User: A protein surface that mixes greasy side chains with charged ones poses a chemical problem: a binder has to cover the first kind without cutting the second off from water or a partner. My target, an anti-sigma factor antagonist from Actinopolyspora, has such a site, and I have an 88-residue minibinder.

Target: MIAYRTNTRTVVEPPRPNTPTRGVGRPRTDADPHRLNPLLRMAIQRPGPGIAVIDMDGEIDLSTAPRITELIRQRLTAAVLHTLIIDLSRVSFVSSVGVELLLRAQHRAQRRGIELHVVPGARCVRRLLEITGVDQGLNCHDSLEAALARAHR

Starting binder: SSLINELLNAKEPQAVGVKVGEDSVTIEANGQTLKISPEEFRELYRQLRRRYALFIYFPPDENPEGDEPDFTLKIKINPLPPFPDDDD

A model of the two together, with the target as the first chain:
């Protein structure tokens, strides 16, 4: 378990989830430099026995990382799981927090005897993982189909 | 090499520019520029990640469809204590 407050990044405040809804006719400005990234959508698929897929859509950064970390932790502690696939096909942006999150997920999966697979999707994400060498510590695939083919054997 | 030693022994936050070419990676920091192989960069990144919190920033999408990508990123190095191993 990660020790609380071992990383100064945890002091950055999360997005304000209860921002009041704009009234009818009130103008909205996109020039706000403090606007955080949009919410990340995640879905769980179970395409076969012992296989789970986390499908993510949006951006992975400091504001979305806690939800992703918790979801991965829950899947890795679930009974009868032998393969977890993180599908980033619809993720358009990954910060350093996202890179660390993936590496930690790999280490956790490995210690639990669970195979972790990653589908990077977007070119910028794929390139980041390649140039940093992080993809060499992950099981990366070009598509969800490829990852599923590996998970069946 | 002297730049790599400075990065590995950083005592204050630093910014590192990284430009990826076809067969080499150019690192710019501390007023210096160093050209290394992709393998050397992967090892450097691995060492930095073990010692520091790293923040990676992408430039805007500079990759027009169909061309070999120019890939530039910036890495911010925060010299923090090593994290405890958080795997059970």
């Amino acid at each position: 378990m990660i020790a609380y407050r071992t990383n100064t990044r945890t002091v950055v405040e999360p997005p304000r989830p209860n921002t009041p809804t704009r009234g009818v006719g009130r103008p909205r400005t996109d020039a706000d430099p403090h606007r955080l990234n949009p919410l990340l959508r995640m879905a769980i698929q179970r395409p076969g026995p012992g296989i789970a897929v986390i499908d993510m859509d949006g951006e992975i950064d400091l504001s979305t990382a806690p939800r992703i970390t918790e979801l991965i932790r829950q899947r890795l502690t679930a009974a009868v799981l032998h393969t977890l696939i993180i599908d980033l096909s619809r993720v358009s942006f990954v910060s350093s927090v996202g890179v660390e999150l993936l590496l930690r997920a790999q280490h956790r999966a490995q210690r639990r005897g669970i195979e972790l697979h990653v589908v990077p999707g977007a070119r910028c994400v794929r390139r980041l993982l390649e140039i940093t060498g992080v993809d060499q510590g992950l099981n990366c695939h070009d598509s969800l189909e490829a990852a599923l083919a590996r998970a069946h054997r | 090499s002297s730049l790599i030693n400075e990065l590995l022994n950083a005592k204050e936050p630093q910014a590192v520019g990284v430009k990826v070419g076809e067969d080499s990676v150019t690192i710019e920091a501390n007023g210096q520029t160093l050209k290394i192989s992709p393998e050397e960069f992967r090892e450097l990144y691995r060492q930095l990640r073990r010692r520091y919190a790293l923040f990676i920033y992408f430039p805007p999408d500079e990759n027009p469809e169909g061309d070999e990508p120019d890939f530039t990123l910036k890495i911010k190095i925060n010299p923090l204590p090593p994290f405890p191993d958080d795997d059970d």

Reply: All structures here are computer models, and every effect on binding is predicted from them rather than measured. Each trial is compared with the running best, initially your starting design, which has no reliable pose on the target.

User: What does N78Y do in the binder's fifth strand?

Reply: The calculation is indifferent to it. Tyr78 finds no lasting partner on the target, and the mutation is dropped.

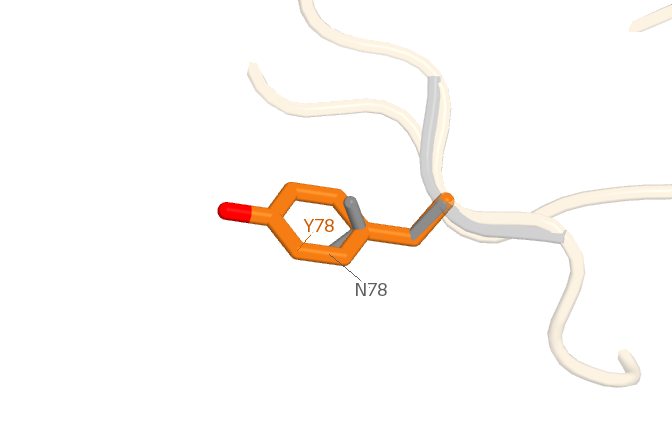
N78Y, with the old side chain gray and the new one orange; target residues, blue in close-ups, are too distant to appear here. In every panel, a dashed line is a polar contact in that particular model; the text goes by what most predictions agree on, which may be fewer bonds.

User: And I56M, in the fourth strand?

Reply: It comes out about level and is not kept. Met56 does lie against the target's Ser96, Leu128 and Thr132, with a backbone hydrogen bond to Ser96, but those contacts bring no clear advantage.

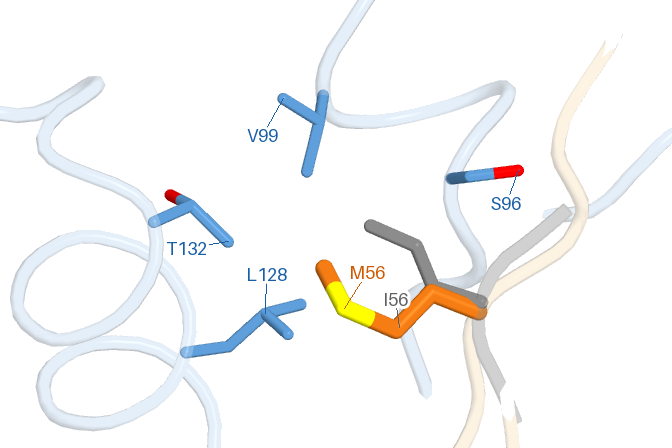
I56M beside target Ser96, Val99, Leu128 and Thr132.

User: How about R42L+D86W+D87W, in the second helix and the tail?

Reply: The calculation disfavors it. Three charges give way to hydrophobic side chains, yet the pose stays uncertain, so no contact explains the loss.

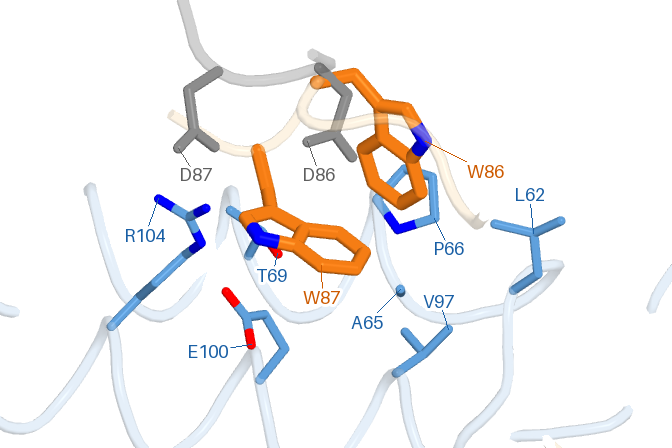
D86W+D87W near target Leu62, Pro66, Thr69, Val97, Glu100 and Arg104.

User: What about D88N, at the tip of the tail?

Reply: There is no real change. The amide removes a negative charge, but Asn88 holds no steady contact with the target.

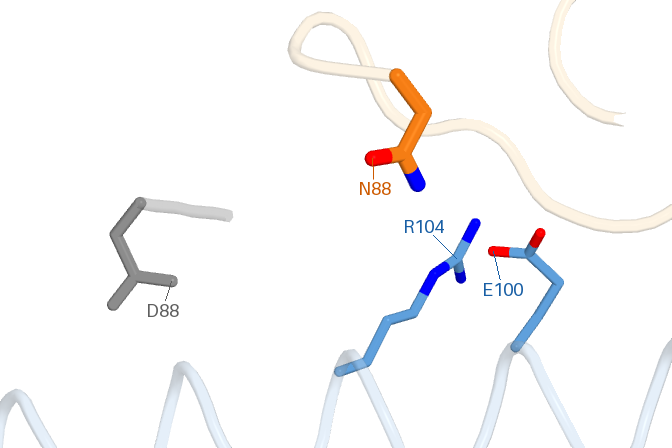
D88N with target Glu100 and Arg104.

User: What happens with L54V, in the fourth strand?

Reply: This mutation is disfavored. Valine is shorter and generally suits strands, but without a dependable pose the cause is unclear.

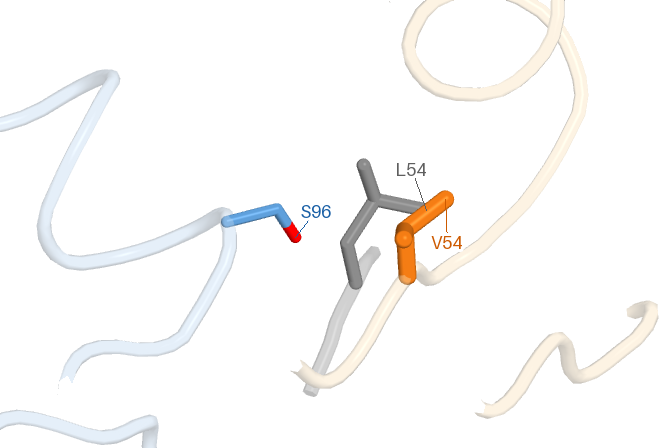
L54V next to target Ser96.

User: And R42Y, in the second helix?

Reply: That is disfavored too. An aromatic ring replaces a flexible, positive side chain, and the binder's placement remains unresolved.

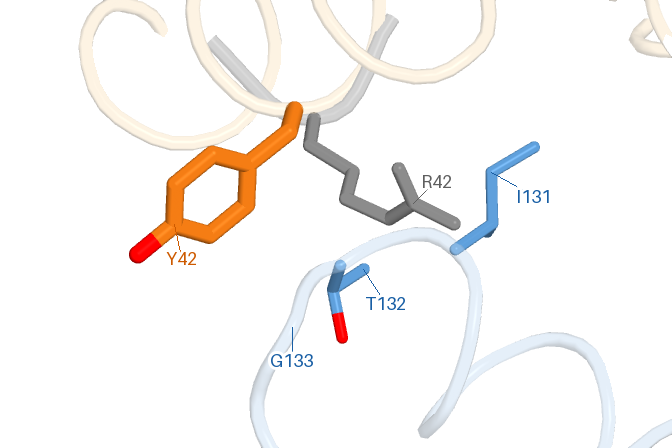
R42Y with target Ile131, Thr132 and Gly133.

User: How does D86L fare in the tail?

Reply: The calculation has no preference. Leu86 rests on the target's Thr69, but the starting design remains the running best.

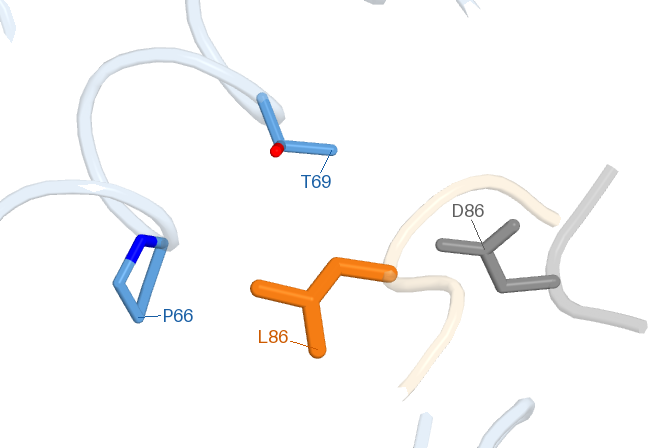
D86L near target Pro66 and Thr69.

User: What about G21Y+D70E, in a loop and the fifth strand?

Reply: The pair is neither favored nor disfavored, and is left behind. Glu70 forms a salt bridge with the target's Arg127, while Tyr21 has no consistent partner. Aspartate carries the same charge, so the longer acid may add little.

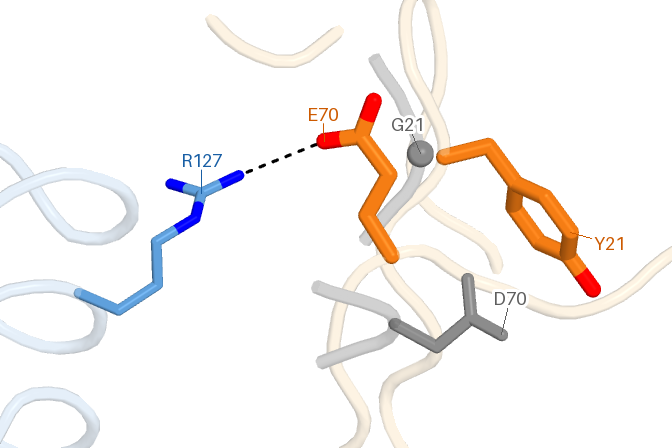
G21Y+D70E with target Arg127.

User: And R42H+Y45L, both in the second helix?

Reply: The calculation disfavors this pair. Both side chains get shorter, and no trustworthy pose emerges to show which matters.

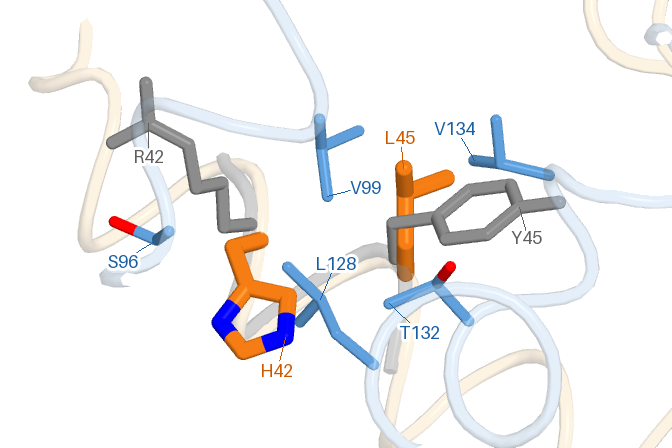
R42H+Y45L near target Ser96, Val99, Leu128, Thr132 and Val134.

User: What does Y45R+D67E+D86K do, across that helix, a loop and the tail?

Reply: It is disfavored. The binder becomes more positive and loses an aromatic ring, but its position is too uncertain to blame either change.

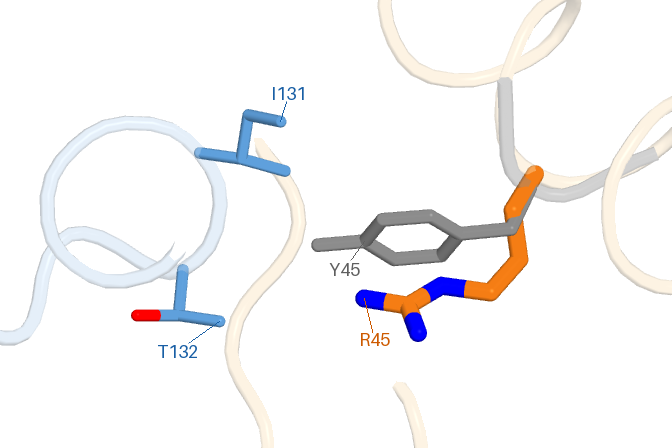
Y45R beside target Ile131 and Thr132.

User: How about V20W+R49N, in the first strand and second helix?

Reply: This trial is also disfavored by the calculation. It adds bulk at one position and removes a charge at the other, with no reliable contacts to explain the result. The starting design still stands.

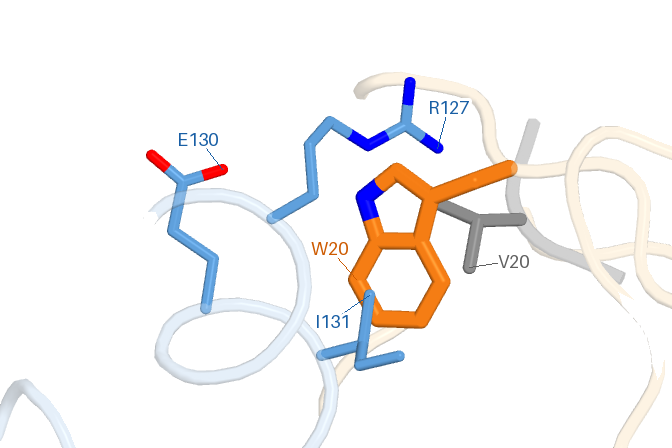
V20W with target Arg127, Glu130 and Ile131.

User: And I56F+F71L, in the fourth and fifth strands?

Reply: The calculation favors it, making it the running best. The binder now takes a defined pose, with Phe56 against the target's Ser95, Ser96 and Leu128, and Leu71 against its Arg127 and Ile131. A broad ring and a smaller aliphatic side chain plausibly fit this hydrophobic patch together, though neither mutation can take the credit alone.

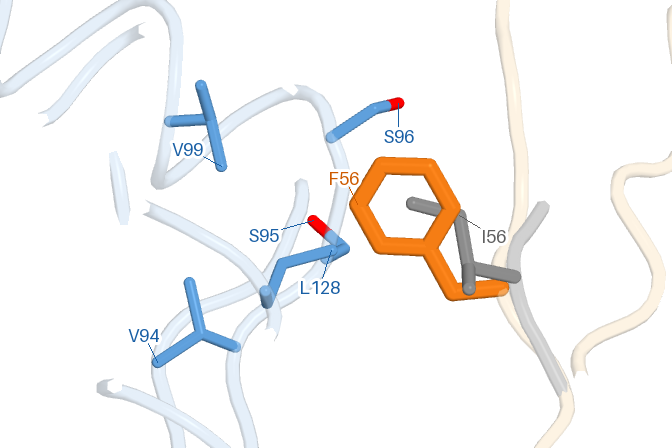
I56F among target Val94, Ser95, Ser96, Val99 and Leu128.

User: From there, what does F41T+F56M do, in the second helix and fourth strand?

Reply: It is disfavored. In the running best, Phe41 touches the target's Ile131, and Phe56 covers its Ser95, Ser96 and Leu128. With both rings gone the pose becomes uncertain, probably because too much nonpolar packing is lost.

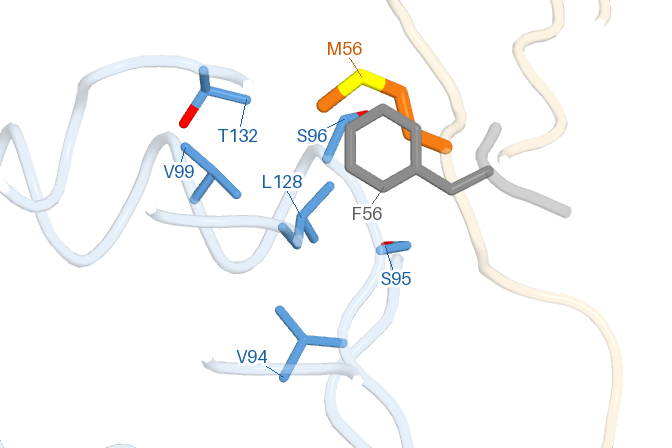
F56M with target Ser95, Ser96, Val99, Leu128 and Thr132.

User: What about R42Y+Y45T, in the second helix?

Reply: The calculation strongly disfavors it. Before the change, Arg42 lies along the target's Thr132 and Gly133, and the binder's Tyr45 also meets Thr132. Afterward, no convincing pose remains. This helix face appears to help seat the binder, but the loss cannot be divided between the mutations, although R42Y alone is disfavored in the starting design.

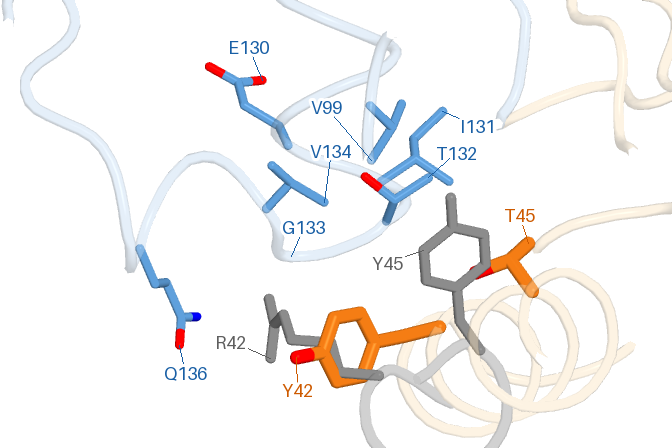
R42Y+Y45T near target Glu130, Ile131, Thr132, Gly133 and Gln136.

User: And F58V+P59I+D87H, in the fourth strand and the tail?

Reply: This set is favored, and all three are carried forward. Where Phe58 meets the target's Leu128, Val58 meets its Phe93. His87 gains a contact with the target's His107, while position 59 has no steady contact before or after.

The pose also shifts. Binder Phe56 gains a backbone hydrogen bond to target Ser96, binder Leu73 reaches target Leu128, and binder Asp86 forms a salt bridge with target Arg104. Replacing proline restores a backbone NH and may regularize the strand, but the trial isolates no single cause.

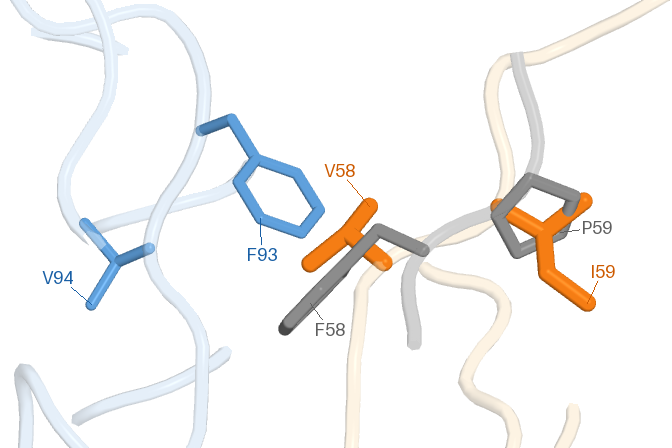
F58V+P59I beside target Phe93 and Val94.

User: What does F56R do, in that same strand?

Reply: It is disfavored by the calculation. Phe56 nestles against the target's Ser95, Ser96, Val99 and Leu128, and bonds to Ser96 backbone to backbone. Arg56 only grazes Ser95, Ser96 and Leu128. A charged group is costly to bury among nonpolar residues, which likely explains the poorer fit.

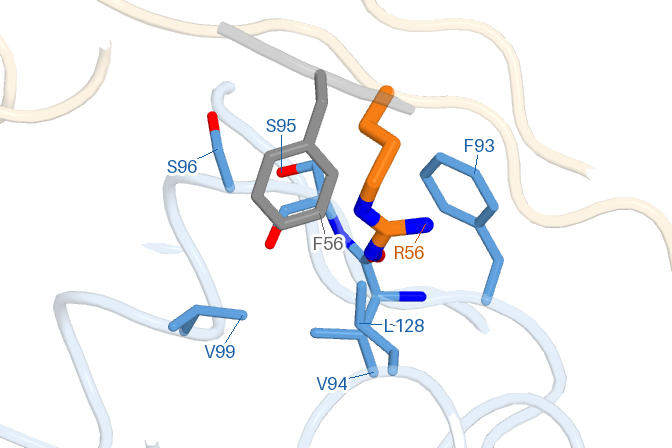
F56R among target Phe93, Ser95, Ser96, Val99 and Leu128.

User: How about I75M, in the fifth strand?

Reply: The calculation favors it, so it joins the running best. Neither isoleucine nor methionine here keeps a contact with the target, and the binder's Asp86 loses its salt bridge to Arg104. The contacts do not explain the gain.

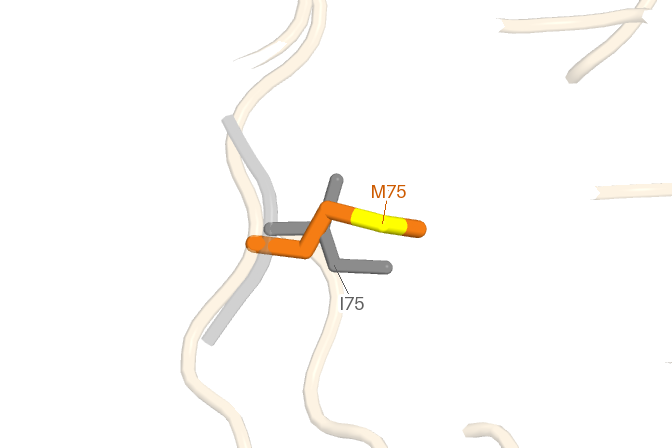
I75M, with no target residue near enough to draw.

User: And D61N, in the loop after the fourth strand?

Reply: That mutation is favored and kept. Asp61 has no stable contact, whereas Asn61 just brushes the target's Arg123. The pose moves again: the binder's Val58 trades target Phe93 for Leu128, its Pro60 settles on target Cys124, and its Leu73 leaves Leu128. The benefit may come from this reseating more than from the amide's faint contact.

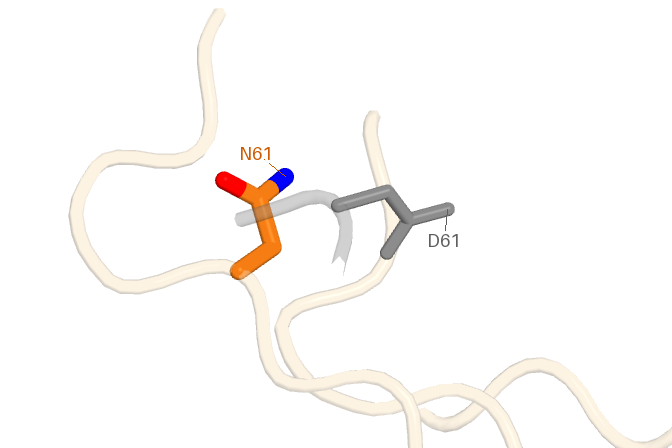
D61N, with no target residue close enough to show.

User: Which design is best overall?

Reply: The one carrying I56F+F58V+P59I+D61N+F71L+I75M+D87H. The calculation favors it over the start by a large margin, and its interface is predicted with confidence.

Final binder: SSLINELLNAKEPQAVGVKVGEDSVTIEANGQTLKISPEEFRELYRQLRRRYALFFYVIPNENPEGDEPDLTLKMKINPLPPFPDDHD

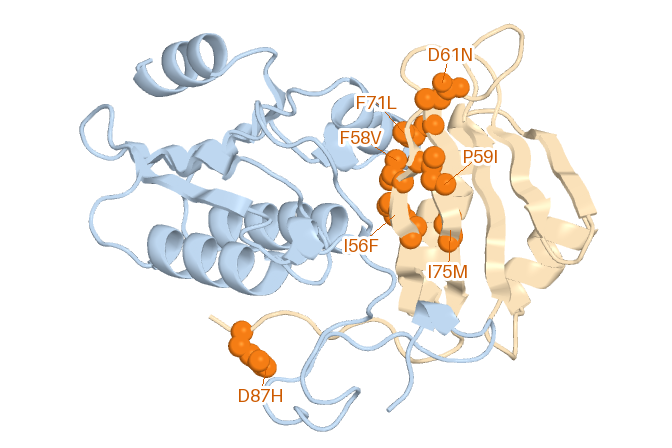
The final complex, with the target pale blue, the binder pale orange and side chains that differ from the start as orange spheres.

User: What does this target want from a binder?

Reply: The predictions favor nonpolar cover over the target's Leu128, Ile131 and Thr132. On the binder, that means a phenylalanine at 56, with its backbone bonded to target Ser96, and aliphatic side chains at 58 and 71 sharing Leu128. Binder Val20 and Phe41 cover Ile131, and Tyr45 covers Thr132. Binder Pro60 and Phe55 extend the packing to target Cys124 and Tyr4, respectively.

Around that patch, the favored model pairs polar groups. Binder Arg42 lies along target residues 131 to 133 and hydrogen-bonds to the backbone of Glu130. Binder Arg49 pairs with target Glu100, and binder Asp70 with target Arg123 and Arg127, the latter also bonding to the backbone of binder Gly21. Many of these roles rest on the modelled structure, with no single mutation to test them.

The predictions argue against arginine at 56 and against removing the rings at 41 and 56 together. Every trial that replaces Arg42 or Tyr45 is disfavored, though most include other mutations. Tail contacts offer little to build on, since they come and go and none is part of the final predicted interface.